# Side-chain changes in a minibinder against a DUF4158 domain

The target is a DUF4158 domain-containing protein from a Chloroflexota bacterium.

Target sequence: MTSIERTAYPRLKRLPSAQELADVYTATTEDLAFIRATARGPSPMLTLAVLLKVLQRLGHMPRLQGVPFAIVAHVRASLRLPADTALDVTPRTLYRHHEQIRTHRPRARR

Starting binder sequence: NEYEEQARVLASMPDKEGALAHMMNHIRHLKFTGASRRAIRRFARFVRRLARENGFSRRQRRRLRRFARRLLA

This is the structural model for those sequences.
């Protein structure tokens, strides 16, 4: 039995293992259905997927600037998106994705 | 550092067009994280050297240089 003071909240590793990338940062069937129904085009799909999977890992909405490249690259590859797909970082798109994730997963910590 | 290590992996890929796209995204991501212009320029030069050493064409290396210049403009 662990006290709350000794529980470490997860943090993003800069170079996750191949196993962690596969287990944590690969969209499930349910995730794919949400992403495909919600995002139009490769960059919005990549961005939405990164936000979703990192939210699921951390328990709160991440700042995209803090997401390591290795995680973004894995998500891009696992969704079979073109190699040149970039994150869509426009503020309007990010706001929209936050609302879409909140509707799909109504509570994020903090 | 980890950016350089990841760039080496990308440069070694047999699909040079795909590798080029990934390398450009890698430089763009470095800027997105808030790195200084000097750090981005230094990393872009490092990536261009890797491309020369790993059999990228002159056209591919020129596209990489133009991308970095545009990103820093």
């Amino acid at each position: 039995m662990t006290s709350i003071e000794r529980t470490a909240y997860p943090r993003l590793k800069r170079l996750p293992s191949a196993q962690e990338l596969a287990d944590v940062y690969t969209a499930t069937t349910e995730d794919l259905a949400f992403i495909r129904a919600t995002a139009r085009g490769p960059s919005p799909m990549l961005t939405l997927a990164v936000l979703l999977k990192v939210l699921q890992r951390l328990g709160h909405m991440p700042r995209l600037q803090g997401v390591p490249f290795a995680i973004v690259a894995h998500v891009r590859a696992s969704l079979r998106l073109p190699a040149d797909t970039a994150l869509d970082v426009t503020p309007r798109t990010l706001y929209r994705h936050h609302e879409q994730i909140r509707t799909h997963r109504p509570r994020a910590r903090r | 550092n980890e950016y350089e290590e990841q760039a080496r992996v990308l440069a070694s890929m047999p699909d040079k067009e795909g590798a080029l796209a990934h390398m450009m995204n890698h430089i763009r991501h470095l800027k997105f994280t808030g790195a200084s212009r000097r750090a981005i320029r230094r990393f872009a030069r490092f990536v261009r050297r890797l491309a020369r050493e790993n059999g990228f064409s002159r056209r591919q290396r020129r596209r990489l240089r133009r991308f970095a210049r545009r990103l820093l403009a």

All structures and effects on binding described here are model predictions, and none has been measured experimentally.

## 1. E2R+R28G

Here E2R+R28G is examined. Binder E2, in helix 1, packs against target R14 and L15, and binder R28, in helix 2, against target A86. Predicted binding is diminished, so the parent sequence (the best design so far) is retained. The variant cannot be placed reliably on the target. Repulsion from R14 or a helix loosened by glycine could be responsible.

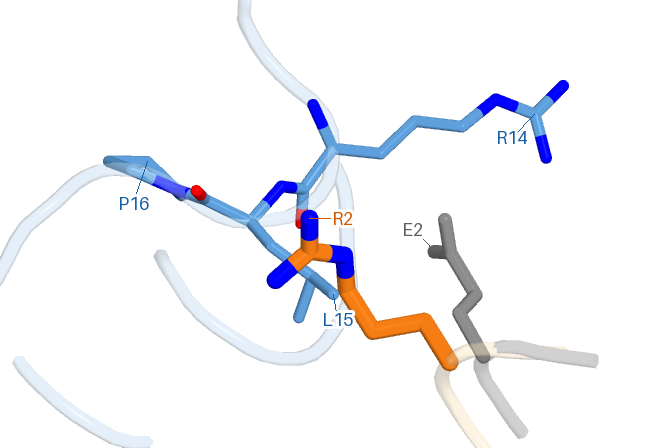
E2R overlaid on the parent's pose near target R14, L15 and P16, with the old side chain gray, the new one orange and target residues blue. In every panel, a dashed line is a polar contact in that particular model; the text goes by what most predictions agree on, which may be fewer bonds.

## 2. E2H+H22A

Binder E2 lies against target R14 and L15, and binder H22, in helix 2, against target A83. In the E2H+H22A variant, the modelled interaction is weakened, and the parent stays. The binding geometry is uncertain. One change removes a negative charge near an arginine and the other a packing ring, but their effects cannot be separated.

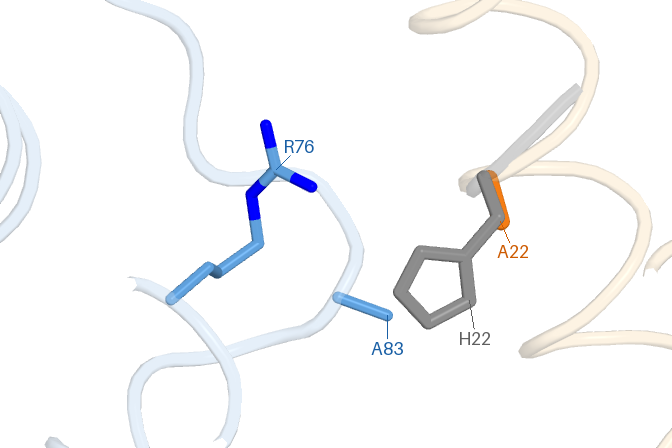
H22A overlaid on the parent's pose, with target R76 and A83.

## 3. R28K

Binder R28 rests on target A86. With R28K introduced, predicted affinity falls, and the change is dropped. No dependable pose emerges. Lysine keeps the positive charge, so arginine's length or flat guanidinium group may matter in this parent.

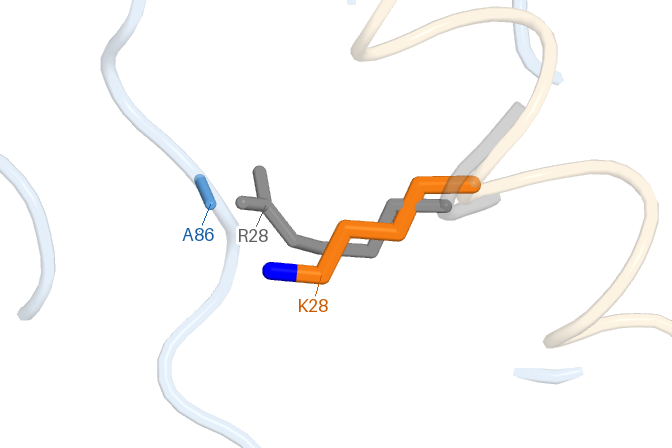
R28K beside target A86.

## 4. F32W

Here F32W is examined. Binder F32, in helix 2, packs against target L64, Q65, L87 and V89. Binding is predicted to be diminished, and phenylalanine is kept. The model does not settle on a complex. This mostly hydrophobic patch may fit a phenyl ring too closely to accept the larger indole.

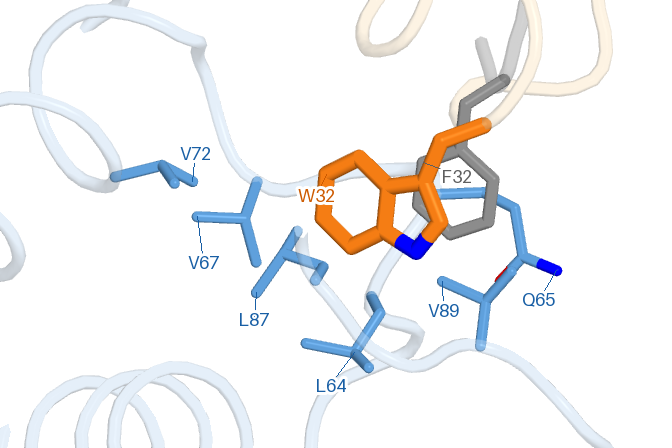
F32W among target L64, Q65, V67, V72, L87 and V89.

## 5. H29F

Binder H29, in helix 2, hydrogen-bonds to the backbone of target V67 and packs against target F69. In the H29F variant, the computed interaction is weakened, and the parent is retained. The variant's placement is unreliable. Phenylalanine offers a ring but no side-chain hydrogen bond, which probably leaves the V67 backbone without its partner.

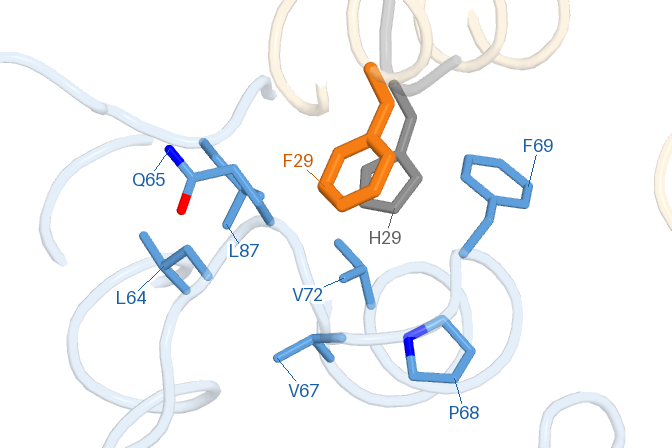
H29F overlaid on the parent's pose, with target residues including V67, P68 and F69.

## 6. Q6M+F32H

Binder Q6, in helix 1, touches target L15, while binder F32 sits on target L64, Q65, L87 and V89. With Q6M+F32H introduced, expected affinity falls, and neither change is kept. The bound arrangement is unresolved. A smaller, more polar ring may suit the hydrophobic patch poorly, although Q6M could also contribute.

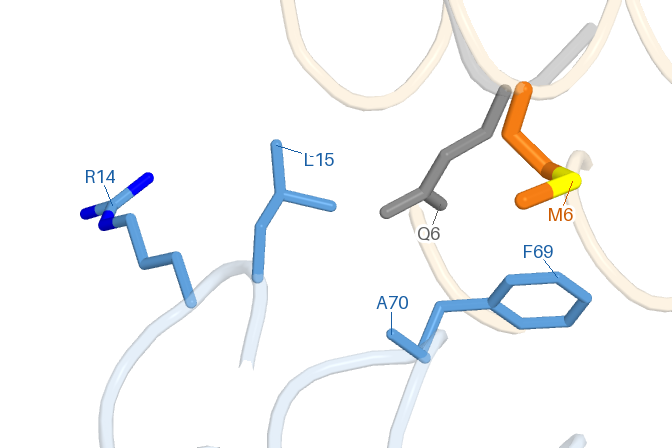
Q6M overlaid on the parent's pose, with target R14, L15, F69 and A70.

## 7. E2D+F32W

Here E2D+F32W is examined. Binder E2 contacts target R14 and L15, and binder F32 the patch around target L64 and L87. Modelled binding is diminished, leaving the parent in place. The pose is again doubtful. F32W is unfavorable alone and may be explanation enough, so little can be concluded about shortening the acid at position 2.

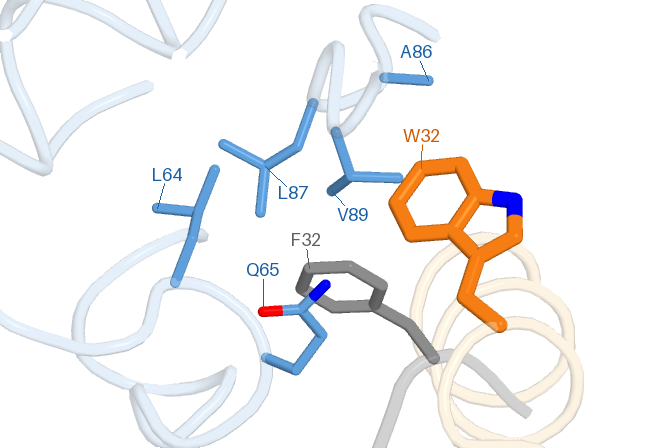
F32W with target L64, Q65, A86, L87 and V89.

## 8. L10E

Binder L10, in helix 1, packs against target F69. In the L10E variant, the predicted interaction is weakened, and leucine stays. No trustworthy complex is obtained. A carboxylate is probably a poor replacement for a hydrocarbon side chain beside an aromatic ring, where it would be costly to shield from water.

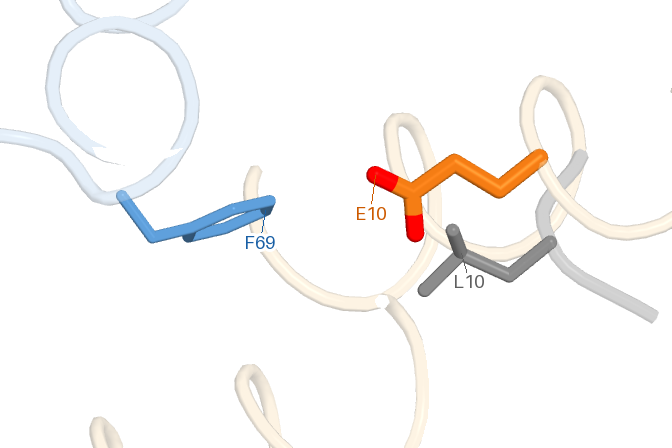
L10E beside target F69.

## 9. A21E

Binder A21, in helix 2, lies against target A83 and D84. With A21E introduced, computed affinity falls, and the change is discarded. The variant has no well-defined position on the target. Glutamate would bring a negative charge close to D84, making repulsion a plausible cause.

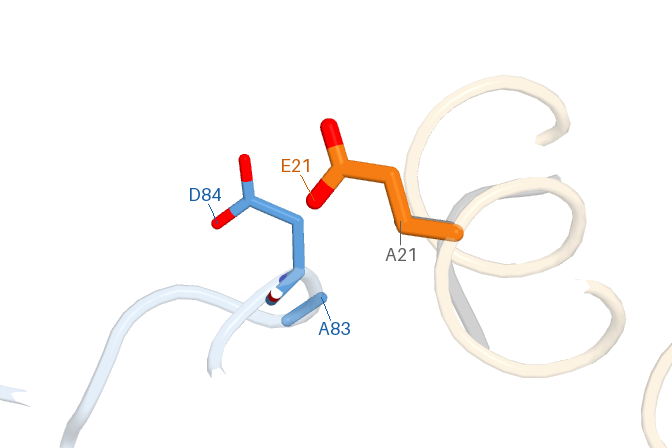
A21E overlaid on the parent's pose, with target A83 and D84.

## 10. E2D+T33D

Here E2D+T33D is examined. Binder E2 packs against target R14 and L15, whereas binder T33, in helix 2, only grazes target Q65. Predicted binding is diminished, so the parent carries on. The docking is uncertain. Aspartate has a short reach and tends to destabilize helices, which could matter at either position.

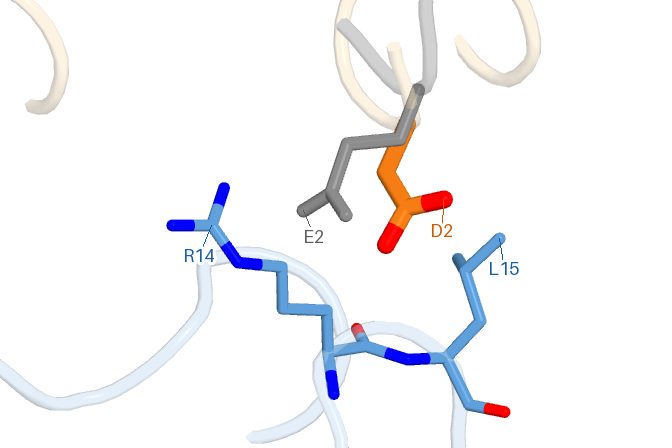
E2D overlaid on the parent's pose, with target R14 and L15.

## 11. H29M

Binder H29 bonds to the backbone of target V67 while leaning on target F69. In the H29M variant, the modelled interaction is weakened, and histidine is retained. No reliable binding mode appears. Methionine, like phenylalanine, cannot donate a side-chain hydrogen bond, suggesting that hydrophobic packing alone is insufficient here.

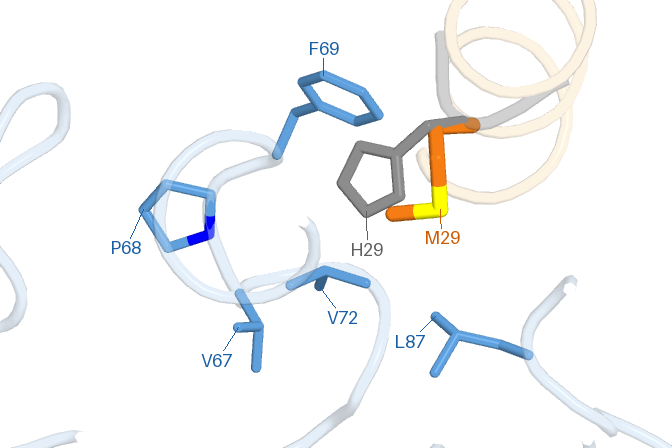
H29M overlaid on the parent's pose, with target residues including V67, F69 and V72.

## 12. A21I

The methyl group of binder A21 meets target A83 and D84. With A21I introduced, predicted affinity rises, and the variant becomes the parent sequence. I21 packs against the same residues, probably covering more of the loop without the charge that glutamate brings.

The gain comes despite losses elsewhere. Binder E2 leaves target L15, binder H22 leaves target A83, and binder N25 loses its hydrogen bond to the backbone of target T85.

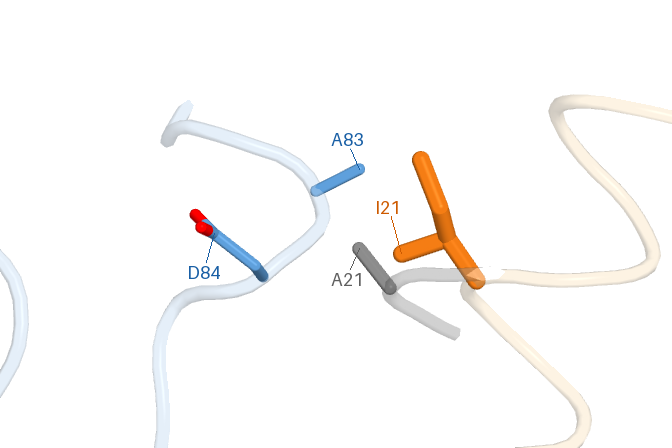
A21I beside target A83 and D84.

## 13. G18E

Here G18E is examined in the A21I parent. Binder G18, in helix 2, has no persistent contact with the target. Computed binding is enhanced, and the change is carried forward. E18 makes no persistent contact either, although binder E2 regains its packing against target L15. The contacts offer no direct explanation, but replacing glycine may stabilize the helix.

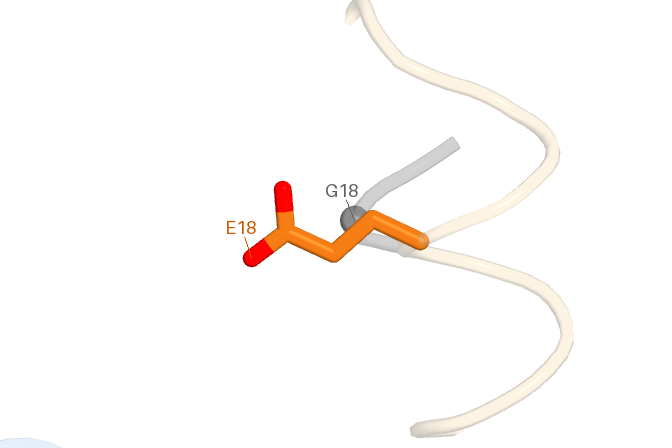
G18E, with no target residue near enough to be drawn.

## 14. D15S+N25Q

Binder D15 lies in a loop and has no lasting target contact. Binder N25, in helix 2, packs against target F69 in the current parent and hydrogen-bonds to the backbone of target A83. In the D15S+N25Q variant, the predicted interaction is greatly strengthened, and both changes enter the parent sequence.

Q25 still touches F69, adds packing against target D84, and moves its hydrogen bond to the D84 backbone. Binder H22 now packs against F69, while binder L10 loses that contact and binder E2 stops packing against target R14. The longer amide may fit the target loop better. S15 makes no lasting contact but could act through the binder's fold or charge, so neither change can be credited alone.

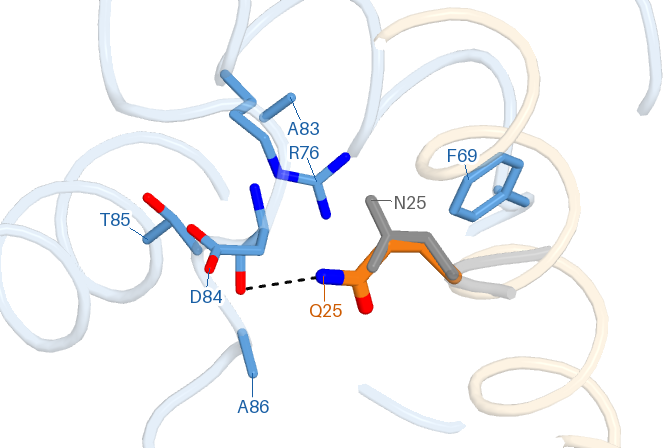
N25Q with target F69, R76, A83, D84, T85 and A86.

## 15. F32L

Binder F32 spans target L64, Q65, L87 and V89. With F32L introduced, expected affinity falls sharply, and the parent is retained. Of those residues, L32 reaches only V89. Binder Q25 also loses its hydrogen bond to target D84, and new packing of binder R28 against target A86 does not compensate. Leucine appears too small to cover the patch, which, together with the tryptophan result, points to a need for a particular size and shape.

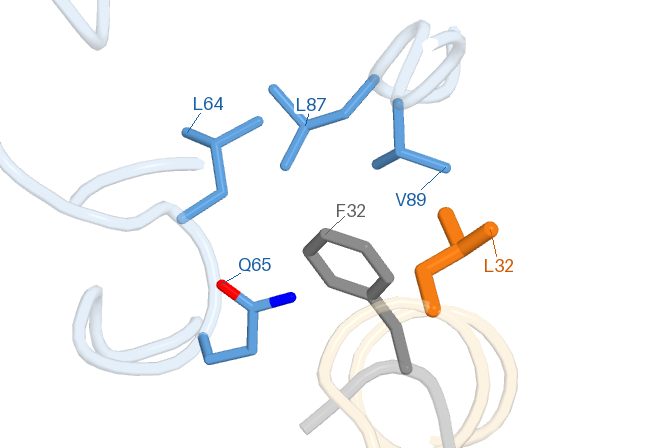
F32L with target L64, Q65, L87 and V89.

## 16. H29P

Here H29P is examined. Binder H29 still hydrogen-bonds to the backbone of target V67 and packs against target F69. Predicted binding is greatly diminished, and the change is rejected. The model finds no credible pose. Proline lacks the hydrogen-bonding side chain and probably also distorts helix 2, which carries most of the interface.

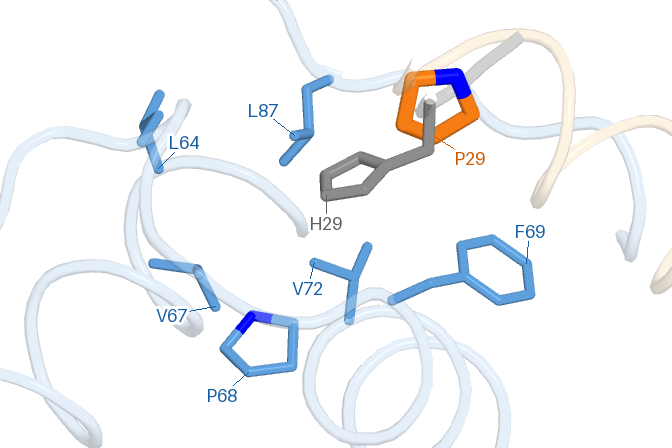
H29P overlaid on the parent's pose, with target residues including V67, P68 and F69.

## The final design and what the target favors

The best design is variant 14, which carries D15S+G18E+A21I+N25Q. Its predicted binding is far better than that of the starting binder, and its interface is modelled with confidence.

Final binder sequence: NEYEEQARVLASMPSKEEALIHMMQHIRHLKFTGASRRAIRRFARFVRRLARENGFSRRQRRRLRRFARRLLA

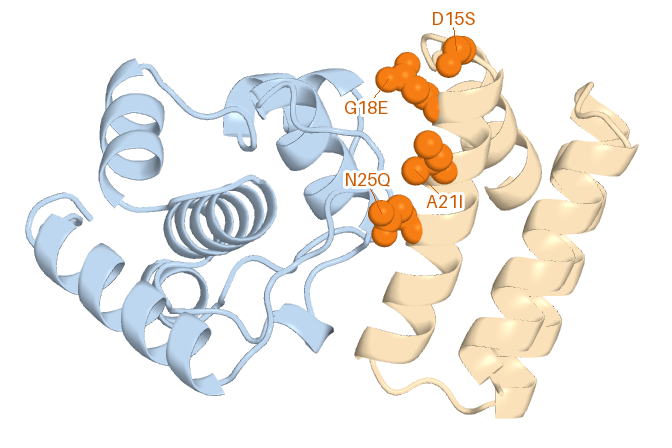
The final complex, with the target pale blue, the binder pale orange and side chains that differ from the start as orange spheres.

The predictions favor an interface built on binder helix 2. Position 32 prefers phenylalanine against target L64, Q65, L87 and V89. Position 29 prefers histidine, which combines a hydrogen bond to the target V67 backbone with packing against target F69, a ring also contacted by binder H22, Q25 and H26. Position 21 favors a larger hydrophobic side chain, isoleucine, against target A83 and D84.

Glutamine at binder position 25 reaches the target D84 backbone, though its benefit is seen only alongside D15S. Away from the contact surface, glutamate is favored over glycine at position 18. Binder E2 forms a salt bridge with target R14 in the final model, but is never changed on its own.

The predictions argue against an acid at binder position 10 or 21, lysine at 28, tryptophan or leucine at 32, and nonpolar replacements for H29, especially proline. Most of these variants lack a reliable pose, so the structural reasons for avoiding them remain inferences.